# Building a nanobody against an HPt domain, one substitution at a time

The most distinctive residue of this site is a histidine, set in a His-Thr-Leu-Lys-Gly stretch on a helix; in HPt domains, this histidine carries the phosphoryl group during signaling. Around it the surface is mostly helical and of two kinds: greasy patches of leucine, phenylalanine, alanine and glycine, and a scatter of acidic side chains. The target is an HPt domain-containing protein, and the binder is a nanobody that meets it with its three CDR loops. All structures and binding effects described here were computed by a model, not measured.

Target sequence: MQHRPTPSEPLWAAACGEHLDPEVIASLVDLGGEDEPDLIVELIDLFFEDADVRILDLENAFKAHDWDQVVRVAHTLKGASGTIGAIRLSEACKAVEMEARDGGLTSESLDRAIESHLSAQFSLVCLRAQLTGLDGGHQQRTA

Starting nanobody: QVQLQESGGGLVQPGGSLRLSCAASGTISNLLLAGWYRQAPGKERELVASIILGIRTKYAESVEGRFTISRDNVKNTLYLQMNSLKPEDTAMYYCRDRRTRSWGQGTQVTVSS

The predicted pose of the binder on its target:
Amino acid sequence: MQHRPTPSEPLWAAACGEHLDPEVIASLVDLGGEDEPDLIVELIDLFFEDADVRILDLENAFKAHDWDQVVRVAHTLKGASGTIGAIRLSEACKAVEMEARDGGLTSESLDRAIESHLSAQFSLVCLRAQLTGLDGGHQQRTA
Amino acid sequence: QVQLQESGGGLVQPGGSLRLSCAASGTISNLLLAGWYRQAPGKERELVASIILGIRTKYAESVEGRFTISRDNVKNTLYLQMNSLKPEDTAMYYCRDRRTRSWGQGTQVTVSS
């Protein structure tokens, strides 16, 4: 008995999970189709490189009690993460920024930002694979 | 809400320079995914220069080496420095925040002897 695959919803939507805002991702995909078809992939790649550095800077500034640097780095990462739709990370960075300004920053808030970064990174890796078709184990045909 | 205001256009001789500014106001604009576009009479609007995450810049081939896009995080302002201007650069120039899909009203650049 031959099984036909059922057409499914866009796979990139499923990759968003709770860490990426699907409306932001859809908007970015649409923008790429307008002017730059590879825009979303380029944005993801640039974000990976930048965010890793920013997280390390944040940890180092926290250890050094350099609160002005914490504010600057958190502000930058908040903006970058919001631009790509990493809403949980953006919210965590906003909390770090505000708490550092107010003198109430804890290691728990910093840890939430680090964890949100890792989760966003995982979701973005999956999203990137769907957008480029680099899925090694391709879509199910038998079900 | 994002409101974009371009300025710095004008009349300039060939070989001259202009610097365009685009100030973003409101509570959500960050111009991290933004660009400058231009439209000459009777032509389609075209991307001239773009900036991605405030880090990577890209240019149309016709302006590369002559134009420079940059962003000021403190002022929340996008710039286009235009050097070695040619008559072909004559157009209405628009700023766009590509994340919010907002456009400015435009500023006219005219390159004429």

Residues are numbered sequentially along each chain, not by an antibody scheme. In the starting model, CDR2 supplied much of the greasy contact: the binder's Leu53 lay against the target's Leu43, Leu46, Phe47, Ala80 and Thr83. Binder arginines and a lysine faced the target's acids, with Arg101 pairing with Asp30, Arg98 with Glu36, Arg56 with Glu42, and Lys58 with both glutamates. This design was the first baseline. Each mutant below was compared with the baseline of its moment and replaced it only if predicted to be better.

## I55N

Ile55 sits in CDR2, where it rested against the target's Leu46 and Asp50. The substitution exchanged it for asparagine, which is polar. It was predicted to be severely damaging, and the baseline stayed as it was. The model could not place the mutant with confidence, so there were no new contacts to read. A likely reason is that asparagine offered Leu46 much less greasy surface than isoleucine had.

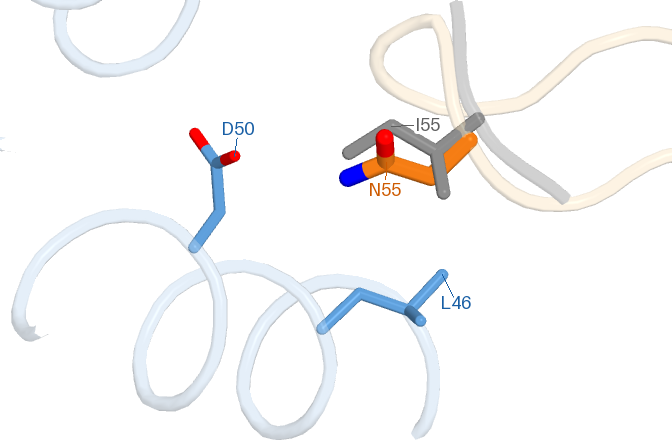
I55N, with the old side chain in gray, the new one in orange, and the target's Leu46 and Asp50 in blue. Dashes in these pictures mark polar contacts in a single prediction; the discussion ignores those that don't recur across predictions.

## L32D + R99E

Two substitutions came together. Leu32 in CDR1 lay against the target's Gly79, and Arg99 in CDR3 against Thr83. Both became acidic. Computed binding went up, and this mutant became the new baseline. Asp32 now made a hydrogen bond to Thr83, while Glu99 only grazed Leu31 and Thr83; elsewhere, Ile55 let go of Leu46. The new hydrogen bond may have helped, but the pair cannot be split into separate contributions from this result.

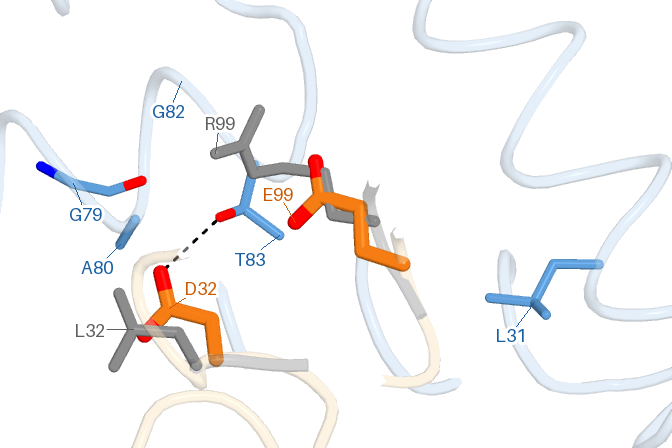
L32D + R99E, shown with the target's Leu31, Gly79, Ala80, Gly82 and Thr83.

## L33A + L53G

Leu33 in CDR1 was touching the target's Thr83, and Leu53 in CDR2 still covered Leu43, Leu46, Phe47, Ala80 and Thr83. The substitutions cut the first back to alanine and the second to glycine. The mutant was predicted to destabilize the complex badly, so the baseline was kept. No trustworthy pose emerged. Both changes removed greasy bulk, which probably left the target's leucines and phenylalanine poorly covered, though the share of each is unknown.

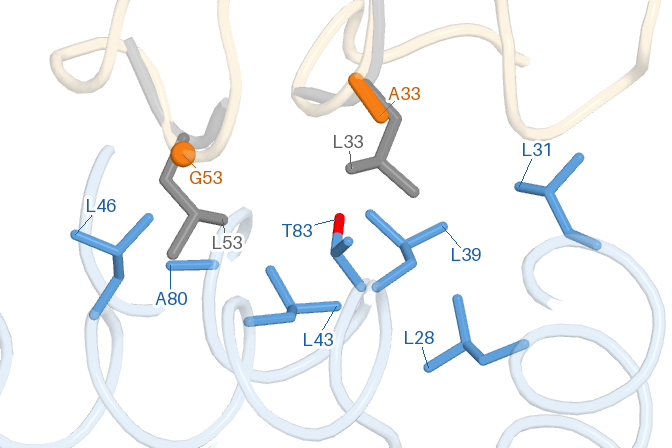
L33A + L53G, laid onto the earlier design's pose, with target residues including Leu43, Leu46, Ala80 and Thr83.

## R56Y + R98Y

Arg56 in CDR2 lay along the target's Leu46. Arg98 in CDR3 touched Leu31 and formed salt bridges with Asp35 and Glu36. Each arginine became tyrosine. Predicted binding was greatly reduced, and the baseline did not change. The model gave no reliable placement for either tyrosine. Losing two positive charges beside an acidic surface is a plausible cause, but the pair alone does not show which loss mattered.

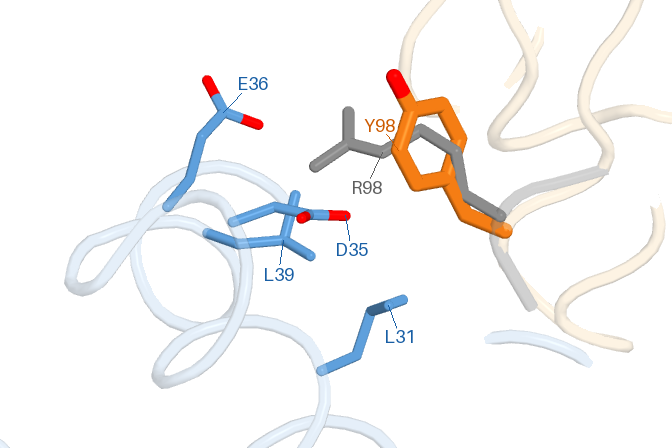
R98Y, laid onto the earlier design's pose, with the target's Leu31, Asp35, Glu36 and Leu39.

## R56Y

Here the CDR2 substitution was made alone, again replacing the arginine that lay along the target's Leu46. It too was predicted to be severely damaging, and the baseline held. So R56Y was enough by itself for a large predicted loss, while the effect of R98Y remained open. Once more the pose was uncertain. Tyrosine is bulky but uncharged, and the missing positive charge near Glu42 may be the reason; the contact with Leu46 would not by itself explain so large a drop.

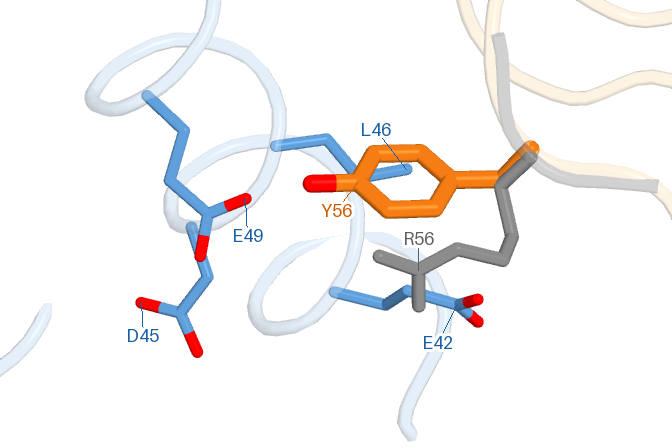
R56Y, laid onto the earlier design's pose, with the target's Glu42, Asp45, Leu46 and Glu49.

## I55W + R96Y

Ile55 in CDR2 now touched only the target's Asp50. Arg96, in CDR3, made salt bridges with Glu34 and Asp35. The substitutions put tryptophan at the first position and tyrosine at the second. Computed binding went down sharply, leaving the baseline in place, and neither new side chain could be located confidently. The mutant lost a positive charge facing two acids and gained a much larger ring system at position 55; either could be responsible.

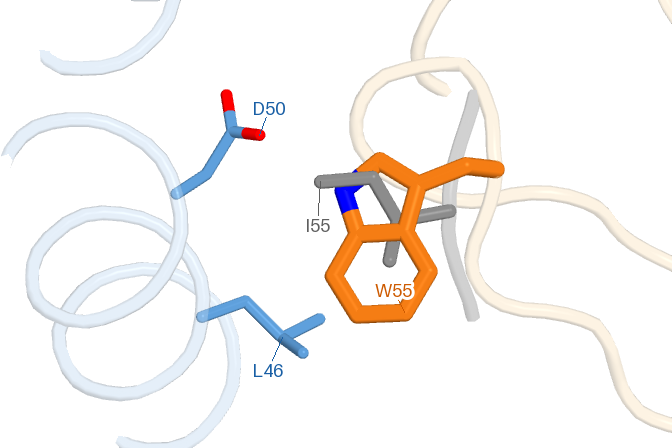
I55W, laid onto the earlier design's pose, with the target's Leu46 and Asp50.

## I55F

This mutant changed Ile55 alone, replacing the side chain against the target's Asp50 with phenylalanine. The substitution was predicted to destabilize the complex strongly, and the baseline went forward unaltered. The model did not settle on a dependable pose. Phenylalanine is greasy like isoleucine, so greasiness alone was evidently not enough here; the size of the flat ring is a likely problem.

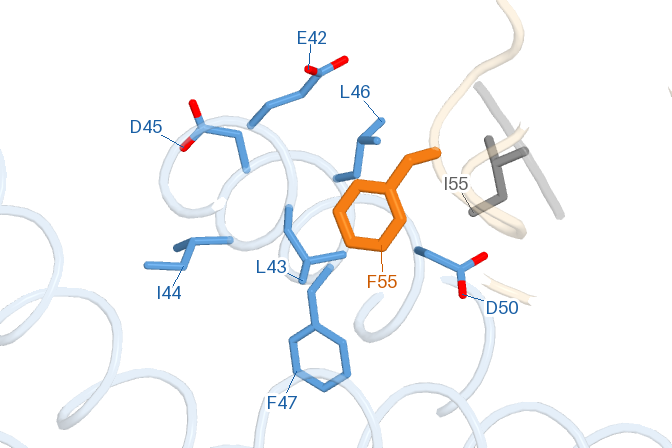
I55F, laid onto the earlier design's pose, with target residues including Glu42, Leu46, Phe47 and Asp50.

## R56P

Position 56 of CDR2 was changed again, this time from arginine, still lying along the target's Leu46, to proline. Predicted binding was reduced, plainly but less drastically than with tyrosine, and the baseline remained. Pro56 kept no lasting contact with the target. Two neighbors also suffered: Lys58 lost its salt bridge with Glu42, and Arg101 its contact with Leu31. Proline is short and uncharged, so it probably could not replace either the reach or the charge of arginine.

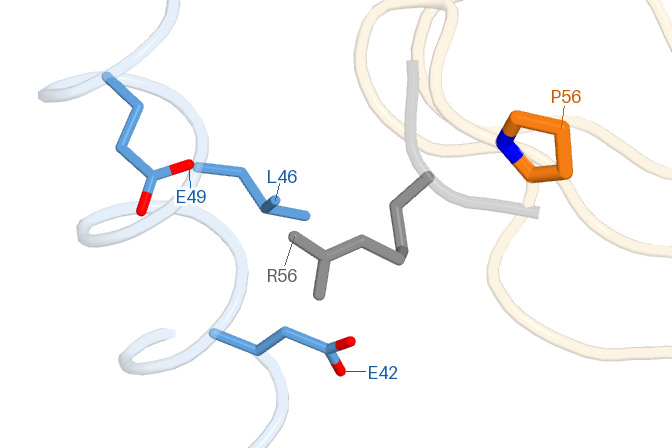
R56P, shown with the target's Glu42, Leu46 and Glu49.

## N30Q + L33Q

Both substitutions fell in CDR1. Asn30 made only a glancing contact with the target's Gly79, and Leu33 touched Thr83. Each became glutamine. The mutant was predicted to be highly damaging, so the baseline was retained. Its pose was too uncertain to interpret. Replacing a greasy leucine with a polar side chain is the more obvious suspect, since Asn30 had done little, but the two changes were not separated.

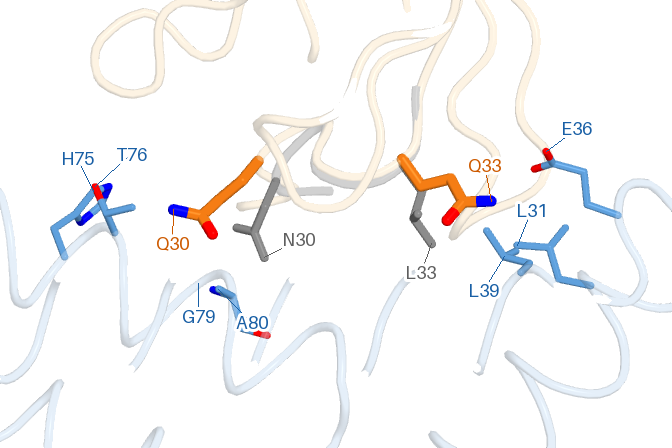
N30Q + L33Q, laid onto the earlier design's pose, with target residues including Leu31, His75, Gly79 and Ala80.

## I52L

Ile52, in CDR2, rested on the target's Leu46. The substitution to leucine kept the side chain greasy and the same in size, changing only where it branches. It was predicted to be advantageous, and the mutant became the new baseline. Leu52 turned to Glu42 and Leu43, and Lys58 gained contact with Glu42. In exchange, Asp32 lost its hydrogen bond to Thr83. The different branching may have let the side chain fit better among the target's helical residues.

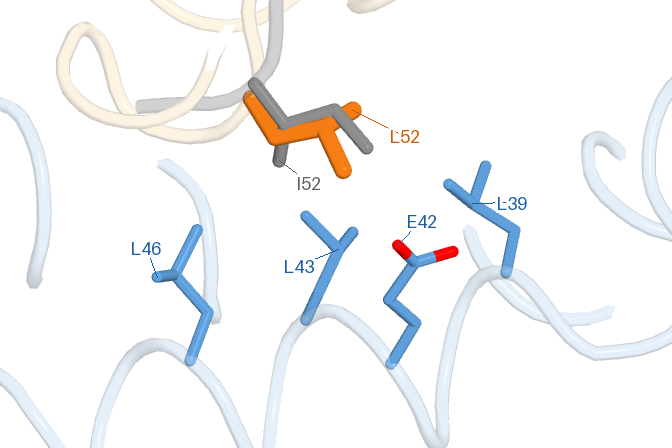
I52L, shown with the target's Leu39, Glu42, Leu43 and Leu46.

## L52S + R101I

Leu52 in CDR2 was in contact with the target's Glu42 and Leu43. Arg101 in CDR3 was far busier: it hydrogen-bonded to Ser27, including its backbone, formed salt bridges with Asp30 and Glu34, and lay against Leu31. They became serine and isoleucine. Computed binding fell steeply, and the baseline was unchanged. No confident arrangement was found. The mutant gave up greasy surface at one position and positive charge at the other, and the result does not divide the blame.

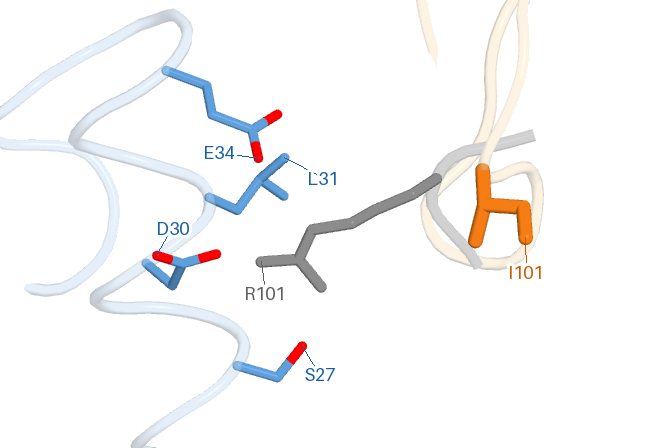
R101I, laid onto the earlier design's pose, with the target's Ser27, Asp30, Leu31 and Glu34.

## D32L

Asp32 in CDR1 by now only brushed the target's Gly79, Ala80 and Thr83. The substitution restored the leucine of the starting design. The mutant was predicted to stabilize the complex and became the baseline. Leu32 settled against Gly79, although Leu33 gave up its contact with Thr83. A greasy side chain probably suits this uncharged surface better than an acid that has lost its hydrogen bond. The earlier gain from L32D + R99E therefore need not have come from Asp32, though position 52 had also changed in between.

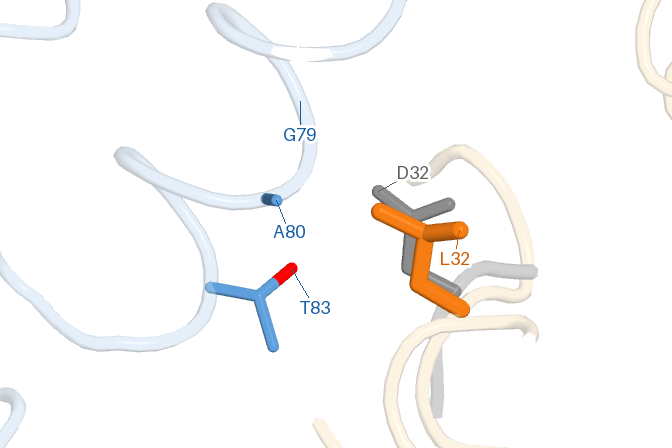
D32L, shown with the target's Gly79, Ala80 and Thr83.

## R101S

Arg101 in CDR3 still held the target's Ser27 through hydrogen bonds, Asp30 through a salt bridge, and Leu31 by contact. This time it was changed alone, to serine. Predicted binding was plainly reduced, and the baseline stood. Ser101 kept no stable contact with the target. Serine is short and uncharged, so it likely could not span the distance or pair with Asp30.

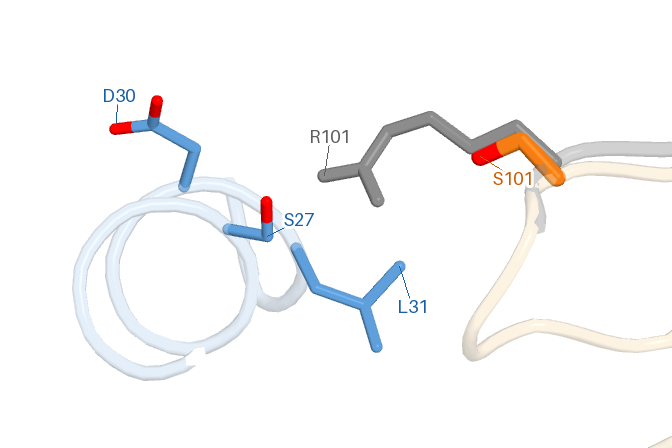
R101S, shown with the target's Ser27, Asp30 and Leu31.

## R56I

In this baseline, Arg56 of CDR2 touched the target's Glu42 and Leu46 and formed a salt bridge with Glu42. The substitution was isoleucine. It was predicted to be severely damaging, and the baseline was carried on. The model offered no confident pose for Ile56. Isoleucine could in principle have suited Leu46, but it cannot answer the charge of Glu42, which is the likely weakness.

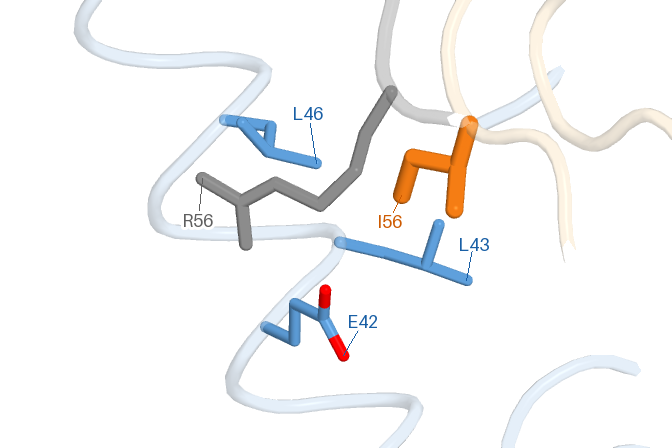
R56I, shown with the target's Glu42, Leu43 and Leu46.

## L53R

Leu53 of CDR2 was covering the target's Leu43, Leu46, Phe47 and Thr83. The substitution put arginine there. Computed binding went down by a large margin, and the baseline was left alone. The new side chain had no reliable position. A long, charged group is probably a poor match for a surface made largely of leucine and phenylalanine.

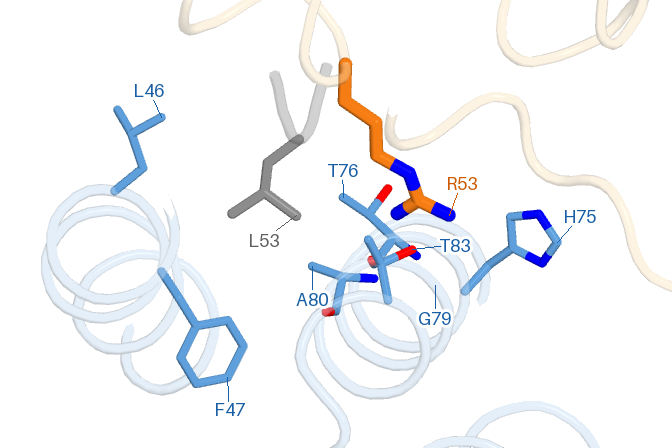
L53R, laid onto the earlier design's pose, with target residues including Leu46, Phe47, Ala80 and Thr83.

## L53F

The same leucine, with the same target neighbors, was next changed to phenylalanine. The mutant was predicted to destabilize the complex, clearly but less severely than L53R, and the baseline persisted. Phe53 still reached Leu43, Leu46 and Thr83 and added Ala80 and Ile84, but it lost Phe47. Leu33 shifted from Leu31 to Thr83. The greasy contact was broadly preserved, so contacts alone do not explain the loss; the larger ring may have fitted less well.

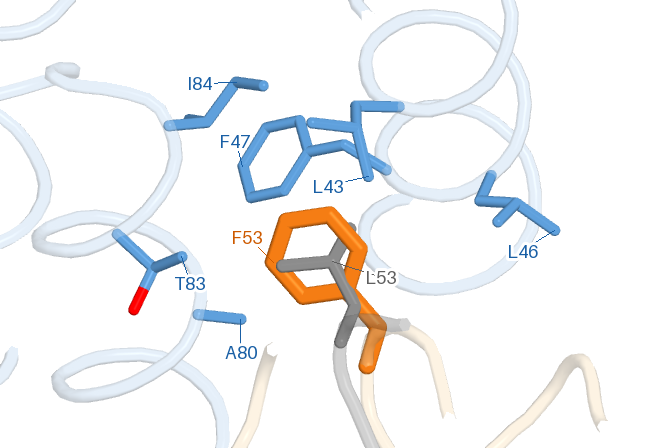
L53F, shown with the target's Leu43, Leu46, Phe47, Ala80, Thr83 and Ile84.

## L33M

Leu33 of CDR1 rested on the target's Leu31 and Leu43. It was replaced by methionine, also greasy but longer and more flexible. Predicted binding was reduced, and the baseline was not replaced. Met33 kept Leu43 and picked up Thr83 but lost Leu31. That lost contact, or the greater flexibility of methionine, may account for the result.

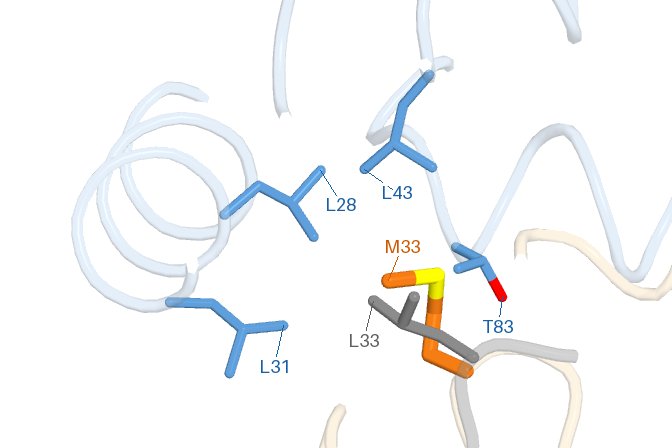
L33M, shown with the target's Leu28, Leu31, Leu43 and Thr83.

## The final design

The best design was the D32L mutant. Because that step restored the original Leu32, it differed from the starting nanobody only by R99E and I52L. It was predicted to bind far better than the start, with moderate confidence in the modelled interface.

Final nanobody: QVQLQESGGGLVQPGGSLRLSCAASGTISNLLLAGWYRQAPGKERELVASILLGIRTKYAESVEGRFTISRDNVKNTLYLQMNSLKPEDTAMYYCRDRETRSWGQGTQVTVSS

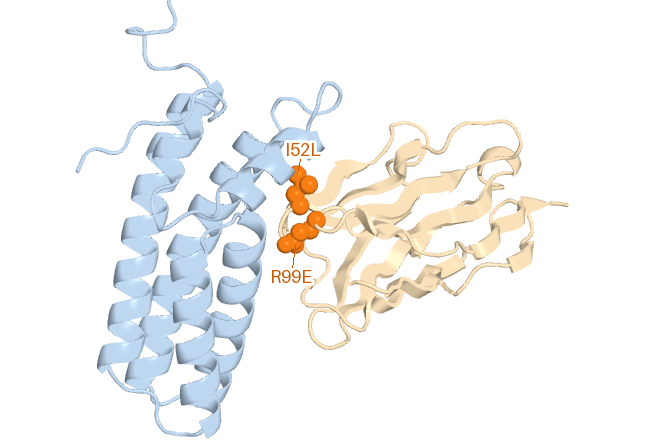
The whole final complex, with the target in pale blue, the binder in pale orange, and the side chains that differ from the start as orange spheres.

## What this target wants from a binder

The predictions favored a greasy center framed by positive charge. At the center, the binder's Leu53 covered the target's Leu43, Leu46, Phe47 and Thr83. Arginine and phenylalanine were both predicted to be worse there, and glycine failed as part of a pair, so a medium-sized greasy side chain looks best. Leu33 followed a similar pattern: methionine alone was damaging, while alanine and glutamine were tried only alongside other changes. Leucine was favored over isoleucine at position 52, and over aspartate at position 32 in the later baseline. Position 55 favored isoleucine over asparagine or phenylalanine; tryptophan also failed, but with a second substitution.

At the rim, Arg56 and Arg101 carried the clearest needs. Tyrosine, proline and isoleucine were all predicted to be damaging at position 56, where arginine can meet both Glu42 and Leu46. Serine was damaging at position 101, where arginine reached Ser27, Asp30 and Leu31. Arg98 and Lys58 also faced acids in the final model, but Arg98 was changed only in a pair and Lys58 never was, so their importance is only inferred. Glu99 ended with a hydrogen bond to Thr83, yet its own contribution was never isolated.

For a new design, the predictions favor keeping long, positive side chains opposite Asp30 and Glu42, and leucine-sized greasy ones over the helical patch between them. They advise against uncharged replacements for Arg56 or Arg101, charge at position 53, and large rings at positions 53 and 55.